A binder for this site on a GrpB family protein has to satisfy several kinds of chemistry at once. Helices present aromatic and aliphatic side chains with charged ones close beside them, and an adjoining loop offers polar backbone. The problem is to cover the greasy parts without stripping water from polar groups that get no partner in return.

The target sequence is: MNTNIAVVSYNSDWPHQFNKEKQAILAHLSKANVAALHHIGSTSVPQLCAKPIVDMLLEVNDLDKLDIESEKLRDLGYEIMGEFGIAGRRYFRKGIASRTHHLHAFLAGSDGVKRHLAFRDYLINLRFG

The starting binder, a nanobody, is: EVQLVESGGGLVQPGGSLTLSCAASGSTSNINVMAWYRQAPGKKRELVAGIIDDGAPLYMDSVKGRFTISRDNAKNSVYLQMNSLRAEDTAVYYCTAPTEEQIFKGLPPYWGQGTLVTVSS

Modelled complex:
């Protein structure tokens, strides 16, 4: 059922949902390995309609260390998806029956990080065109 | 790279409707955002509506409730259904479709040639 999620009006609670999940993730991962955790995607853009799935971007210092810790993310309800078609990514998704979160992890400062942030920033500034 | 062709503009009376179409061709596999802009004489070009590849739309307040944006990903096309048209909607309407690489590198987006919409009694 998770393939038919409707686009809804912007929900001003999405930043809070991101921050809540961010704190849960940070409590389960080695803090030394986490460089940053960002709100990305459509729910991070004020006033933009979106599917109500909170997309998150995790920058890590060591992907192999994240792989070792991935079972801790399973304890939070994440499916571990591996690269899922994008080299250098670790992809996780939460909410099997009703999808709530996607987590994209990359090496800190990598092109994957820059691409996701650039897309978010583009959507924020879309009206300047 | 990418070519954009707008169509559907014309002369219409206030309260009327038009459907604009924009088709992208060329290297289109990495187009995740398409948008409509308009430029009235003597005015800056302004965003009208945008749509992401998952169907999420964005509307400016001036058109919300009157215009509907949609896209057909298989055809790399975006449509703008314009209802309840007003004189202030008169403008040249332009389509844009930046690629992922253009967004990543901060490069200028591709633009269409524009299609004129005139709302006049």
């Amino acid at each position: 059922m998770n393939t038919n999620i409707a686009v809804v009006s912007y929900n001003s609670d999405w930043p809070h949902q991101f921050n809540k999940e961010k704190q849960a993730i940070l409590a389960h991962l080695s803090k030394a390995n986490v460089a940053a955790l960002h709100h990305i995607g459509s729910t991070s853009v004020p006033q933009l309609c979106a599917k109500p799935i909170v997309d998150m971007l995790l920058e890590v210092n060591d992907l192999d260390k994240l792989d070792i810790e991935s079972e801790k993310l399973r304890d939070l309800g994440y499916e571990i998806m591996g690269e899922f078609g994008i080299a250098g990514r670790r992809y996780f998704r939460k909410g099997i029956a009703s999808r709530t979160h996607h987590l994209h992890a990359f090496l800190a400062g990598s092109d994957g990080v820059k691409r996701h942030l650039a897309f978010r920033d583009y959507l924020i500034n879309l009206r300047f065109g | 790279e990418v070519q954009l062709v707008e169509s559907g503009g014309g002369l219409v009376q206030p309260g009327g409707s038009l459907t604009l179409s924009c088709a992208a061709s060329g290297s289109t596999s990495n187009i995740n955002v398409m948008a409509w802009y308009r430029q009235a004489p003597g005015k800056k070009r302004e965003l009208v509506a945008g749509i992401i590849d998952d169907g999420a739309p964005l509307y400016m307040d001036s058109v919300k409730g009157r215009f509907t944006i949609s896209r057909d990903n298989a055809k790399n096309s975006v449509y703008l259904q314009m209802n309840s048209l007003r004189a202030e909607d008169t403008a040249v309407y332009y389509c844009t479709a930046p690629t992922e690489e253009q967004i990543f590198k901060g490069l200028p987006p591709y633009w269409g040639q524009g299609t004129l919409v005139t709302v006049s009694s």

All structures and binding effects here are computed, and nothing has been measured. Numbering runs sequentially along each chain, without an antibody scheme. Each variant is built on, and compared with, the best design so far, which I call the working design.

We begin with V to F at position 33 and I to Y at position 103, and the predicted verdict is a badly impaired binder. The original side chains, in CDR1 and CDR3, both rest against the target's F119 and Y122, with I103 also reaching A118. The variant cannot be placed reliably, so crowding by the bigger rings is only a guess.

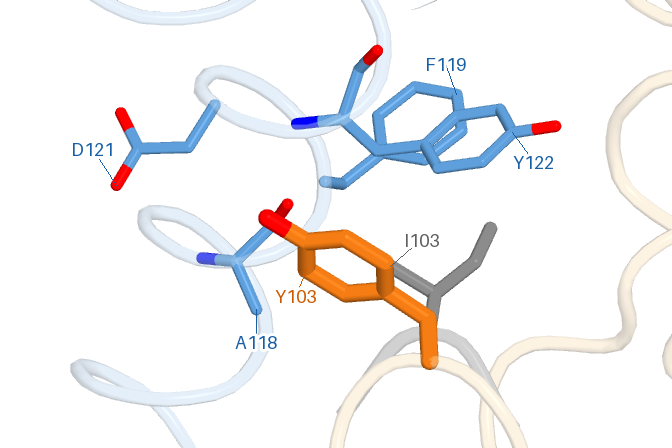
I to Y at position 103, laid onto the earlier pose, with the old side chain gray, the new one orange and target A118, F119, D121 and Y122 blue. Here and below, any dashes link polar atoms that lie close in one sampled model; the text counts only contacts that most of the models share.

If the binder takes on D to S at position 53 and G to D at position 55, its engagement will likely be enhanced. In CDR2, serine grazes target F119 where aspartate had no steady partner, while position 55 brushes target V7 either way. Binder P57 loosens from target C49. These contacts hardly explain the gain, but both swaps enter the working design.

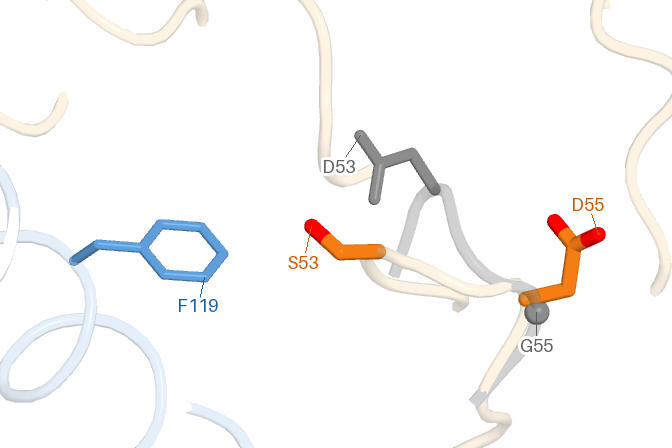
G to D at position 55 and D to S at position 53, with target F119.

With P to A at position 57 and F to P at position 104 introduced, predicted affinity falls. Alanine, which has the amide hydrogen that proline lacks, makes a backbone hydrogen bond to target C49. In CDR3, however, the ring lying along target K114 and R115 gives way to a proline that only skims R115 and A118, which probably outweighs the new bond.

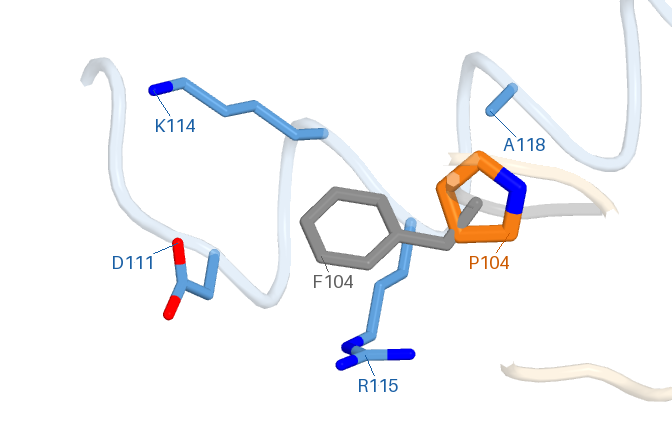
F to P at position 104, with target D111, K114, R115 and A118.

With V to I at position 33, D to Y at position 54 and E to D at position 101, modelled affinity drops. Isoleucine still meets target F119 and Y122, and the shorter CDR3 acid keeps the salt bridge to target R115. The visible loss is in CDR2, where tyrosine gives up aspartate's contact with target K51, though any of the swaps could contribute.

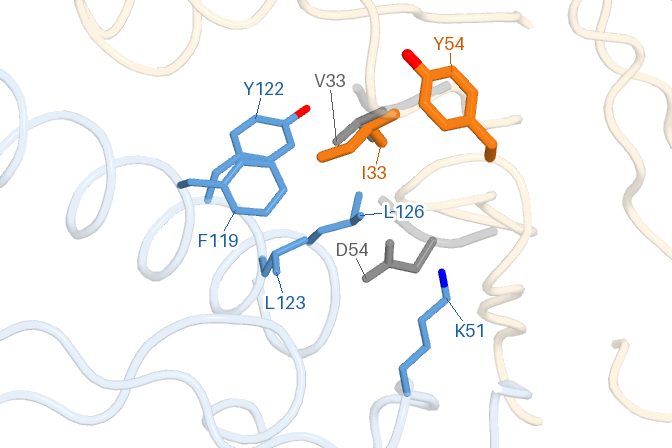
V to I at position 33 and D to Y at position 54, with target K51, F119 and Y122.

For S to P at position 53, E to R at position 100 and F to L at position 104, the computed verdict is a much poorer binder. Beforehand, S53 grazes target F119, E100 has no steady partner, and F104 covers target K114 and R115. No trustworthy pose emerges afterwards. Proline might distort CDR2, or arginine might be repelled by that basic patch, but the contacts cannot tell us.

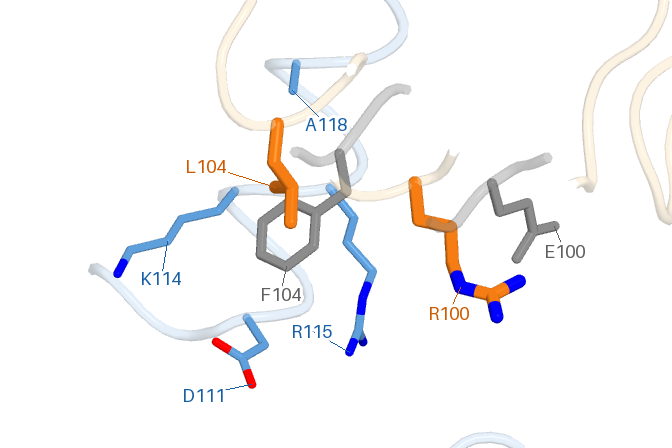
F to L at position 104 and E to R at position 100, with target D111, K114, R115 and A118.

If we make N to D at position 32 and L to E at position 58, engagement will likely be severely impaired. On paper it looks fine: position 32 settles more closely on target F119, and E58 gains a salt bridge to target R127 and a hydrogen bond to the C49 backbone. But leucine lay against target L48, L126 and R127, and glutamate loses L126. I suspect that dehydrating carboxylates beside hydrophobic residues costs more than the new bonds repay.

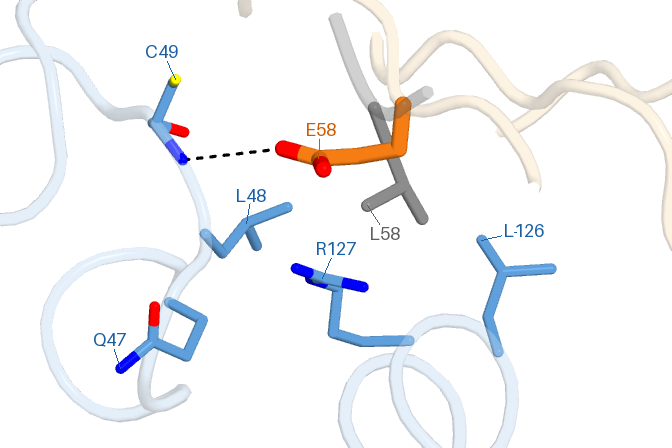
L to E at position 58, with target L48, C49, L126 and R127.

With P to V introduced at both positions 57 and 98, predicted affinity rises. Where proline only brushed the target loop, V57 leans on C49 and pairs with its backbone. Nearby, binder A56 settles onto target L48 and A50, and binder D54 bonds to target S42, although V33 lets go of target F119 and L58 of target L48. Position 98 in CDR3 stays on target Y122. Backbone pairing is a plausible cause, but neither swap is isolated, and both are carried forward.

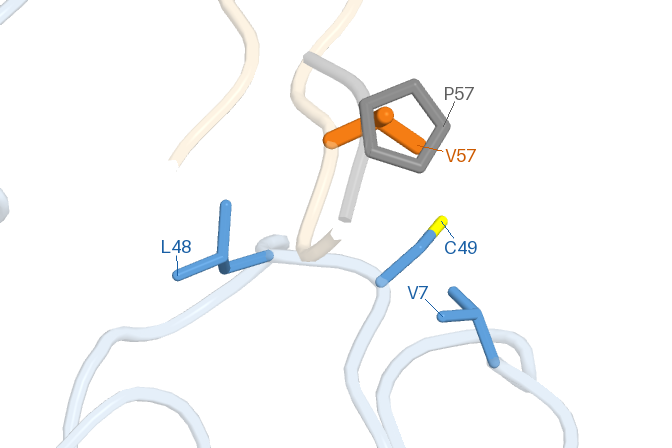
P to V at position 57, with target V7, L48 and C49.

With I to A at position 52 and A to V at position 56, expected affinity falls sharply. The CDR2 isoleucine spans target L48, F119 and L123, whereas alanine scarcely reaches F119. V56 keeps target L48 and A50 and adds S42, while binder F104 slips off target D111. An underfilled hydrophobic patch seems the likeliest cause.

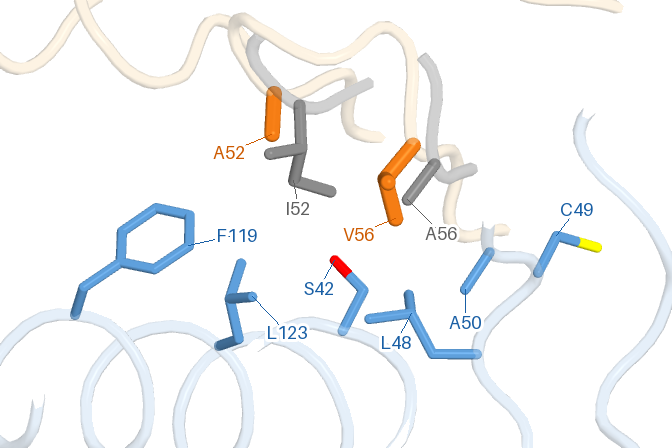
A to V at position 56 and I to A at position 52, with target S42, L48, A50, F119 and L123.

For N to K at position 32, Y to E at position 59 and E to G at position 100, the predicted verdict is an improved binder. Lysine lies on target F119 as asparagine did, position 59 still has no steady partner, and glycine actually gives up a salt bridge that E100 has by now formed with target R115. The benefit may be indirect: binder D54 trades target S42 for K51, binder D55 pairs with the K51 backbone, and L58 regains target L48. All three swaps join the working design.

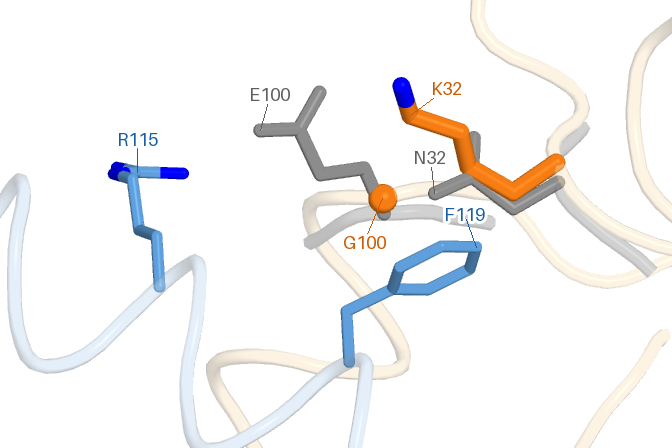
N to K at position 32 and E to G at position 100, with target R115 and F119.

If the binder takes on D to V at position 55 and L to E at position 58, its engagement will likely be far weaker. Valine loses the backbone bond to target K51, and binder V57 loses its own to C49. Glutamate again bridges to target R127, this time abandoning both L48 and L126. The ion pair apparently cannot make up for CDR2 loosening.

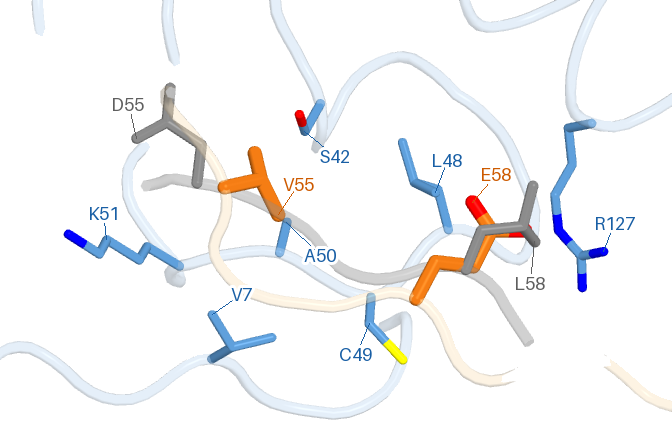
D to V at position 55 and L to E at position 58, with target L48, C49, K51 and R127.

With D to T at position 54 and V to T at position 57 introduced, computed affinity falls. T54 bonds to target S42 instead of K51, and binder D55 also lets go of K51. T57 keeps the backbone pairing with target C49 but loses valine's contact with target V7, perhaps because a hydroxyl suits that neighbour less than a methyl does.

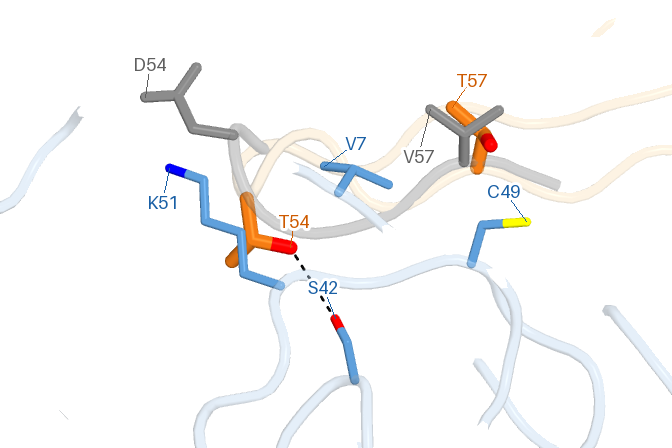
V to T at position 57 and D to T at position 54, with target V7, S42, C49 and K51.

With D to G at position 54, V to R at position 57 and F to T at position 104, predicted affinity drops steeply. Arginine holds the target's C49 backbone but leaves V7, and the hydrogen bonds to target K51 disappear. Threonine cannot cover target D111, K114 and R115 as the ring did, and binder E101 loses its salt bridge. Weakening CDR2 and CDR3 together may explain the size of the drop.

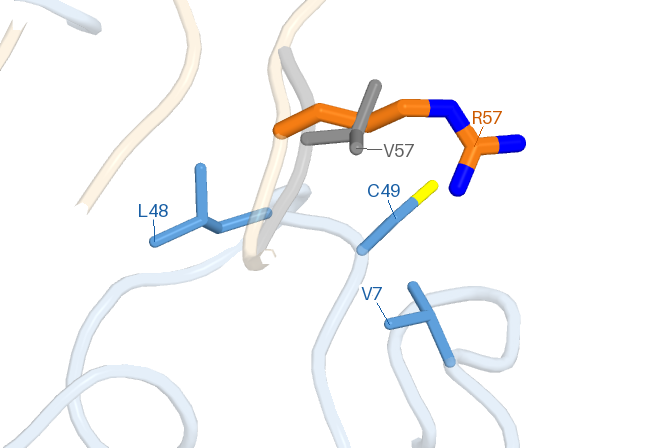
V to R at position 57, with target V7, L48 and C49.

For D to G at position 55 and F to L at position 104, the modelled verdict is an impaired binder. Leucine still lies along target K114 and R115 but misses D111. Binder positions 54 and 55 lose their bonds to target K51, and L58 comes off target L126. Either the smaller side chain or a more flexible CDR2 could be responsible.

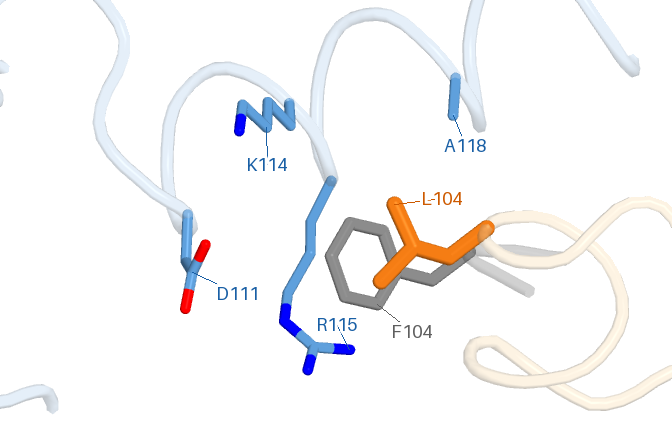
F to L at position 104, with target D111, K114, R115 and A118.

If D to G at position 55 comes instead with V to A at position 57, engagement will likely be impaired too. Alanine keeps the backbone bond to target C49 but falls short of V7. The hold on target K51 and L126 is lost again, which points toward the shared glycine without proving it.

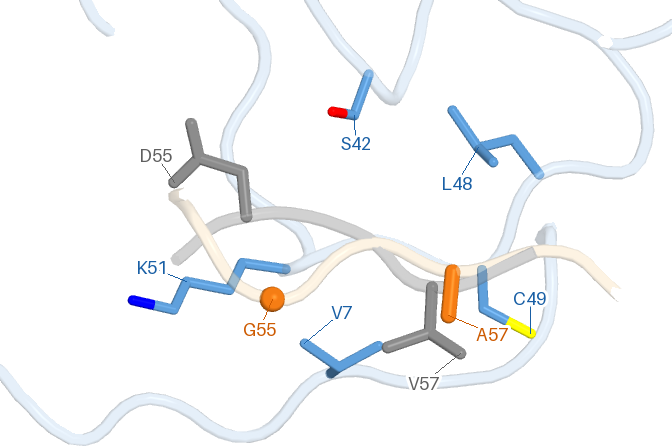
V to A at position 57 and D to G at position 55, with target V7, C49 and K51.

With I to R at position 52 and F to L at position 104 introduced, expected affinity falls a long way. Arginine keeps target L123 and bonds to S42, but leaves F119 and brings a charge into a greasy spot, which is probably costly. Leucine stays on target R115 while shifting from D111 and K114 to F119, and the bonds to target K51 are lost as well.

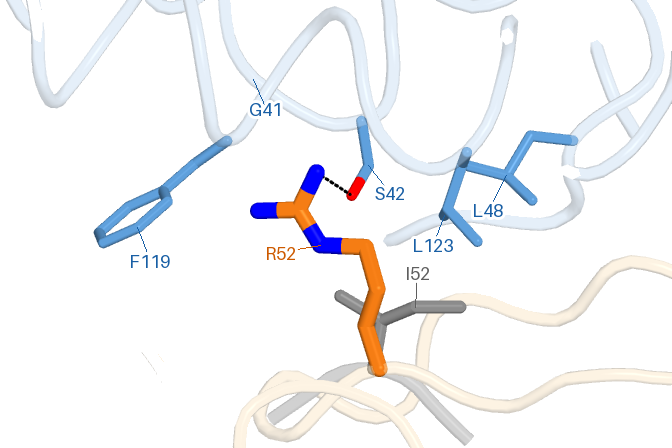
I to R at position 52, with target S42, L48, F119 and L123.

With D to E at position 55 and L to G at position 58, predicted affinity stays about where it was. Glutamate preserves the backbone bond to target K51. Glycine surrenders leucine's packing against target L48, L126 and R127, but binder L47 picks up target F128 and binder E59 pairs with the backbone of target G129, which may compensate. The working design is unchanged.

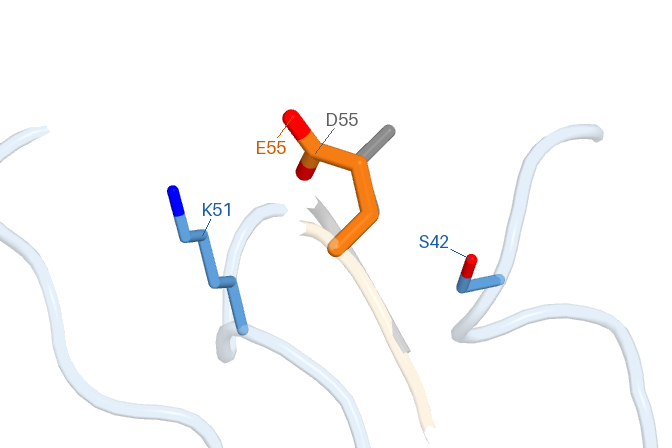
D to E at position 55, with target S42 and K51.

The best design overall therefore carries K32, S53, D55, V57, E59, V98 and G100. It is predicted to bind far better than the start, with a confidently modelled interface.

Its sequence is: EVQLVESGGGLVQPGGSLTLSCAASGSTSNIKVMAWYRQAPGKKRELVAGIISDDAVLEMDSVKGRFTISRDNAKNSVYLQMNSLRAEDTAVYYCTAVTGEQIFKGLPPYWGQGTLVTVSS

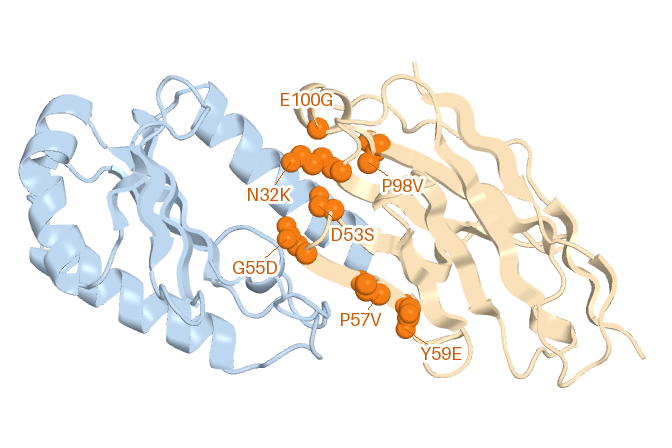
The whole final complex, target pale blue and binder pale orange, with side chains that differ from the start as orange spheres.

The predictions favor a binder that covers the helices with hydrophobic side chains and pairs backbone with the loop. Binder V33, I52, V98 and I103 supply aliphatic cover for target F119, Y122 and L123, helped by K32 on F119 and framework L47 on L126. Around target K114 and R115, they favor an aromatic ring at binder position 104 and an acid at 101. Along the loop, they favor acids at binder positions 54 and 55, engaging target K51 through backbone hydrogen bonds, and a valine at 57 that pairs with target C49 while touching V7. Leucine suits position 58, though glycine is tolerated alongside E55.

Because the swaps always come in groups, the warnings are inferences. The predictions argue against shrinking or charging position 52, adding rings at 33 and 103 together, replacing F104, loosening the loop at 54 and 55, and putting glutamate at 58, however attractive its salt bridge looks.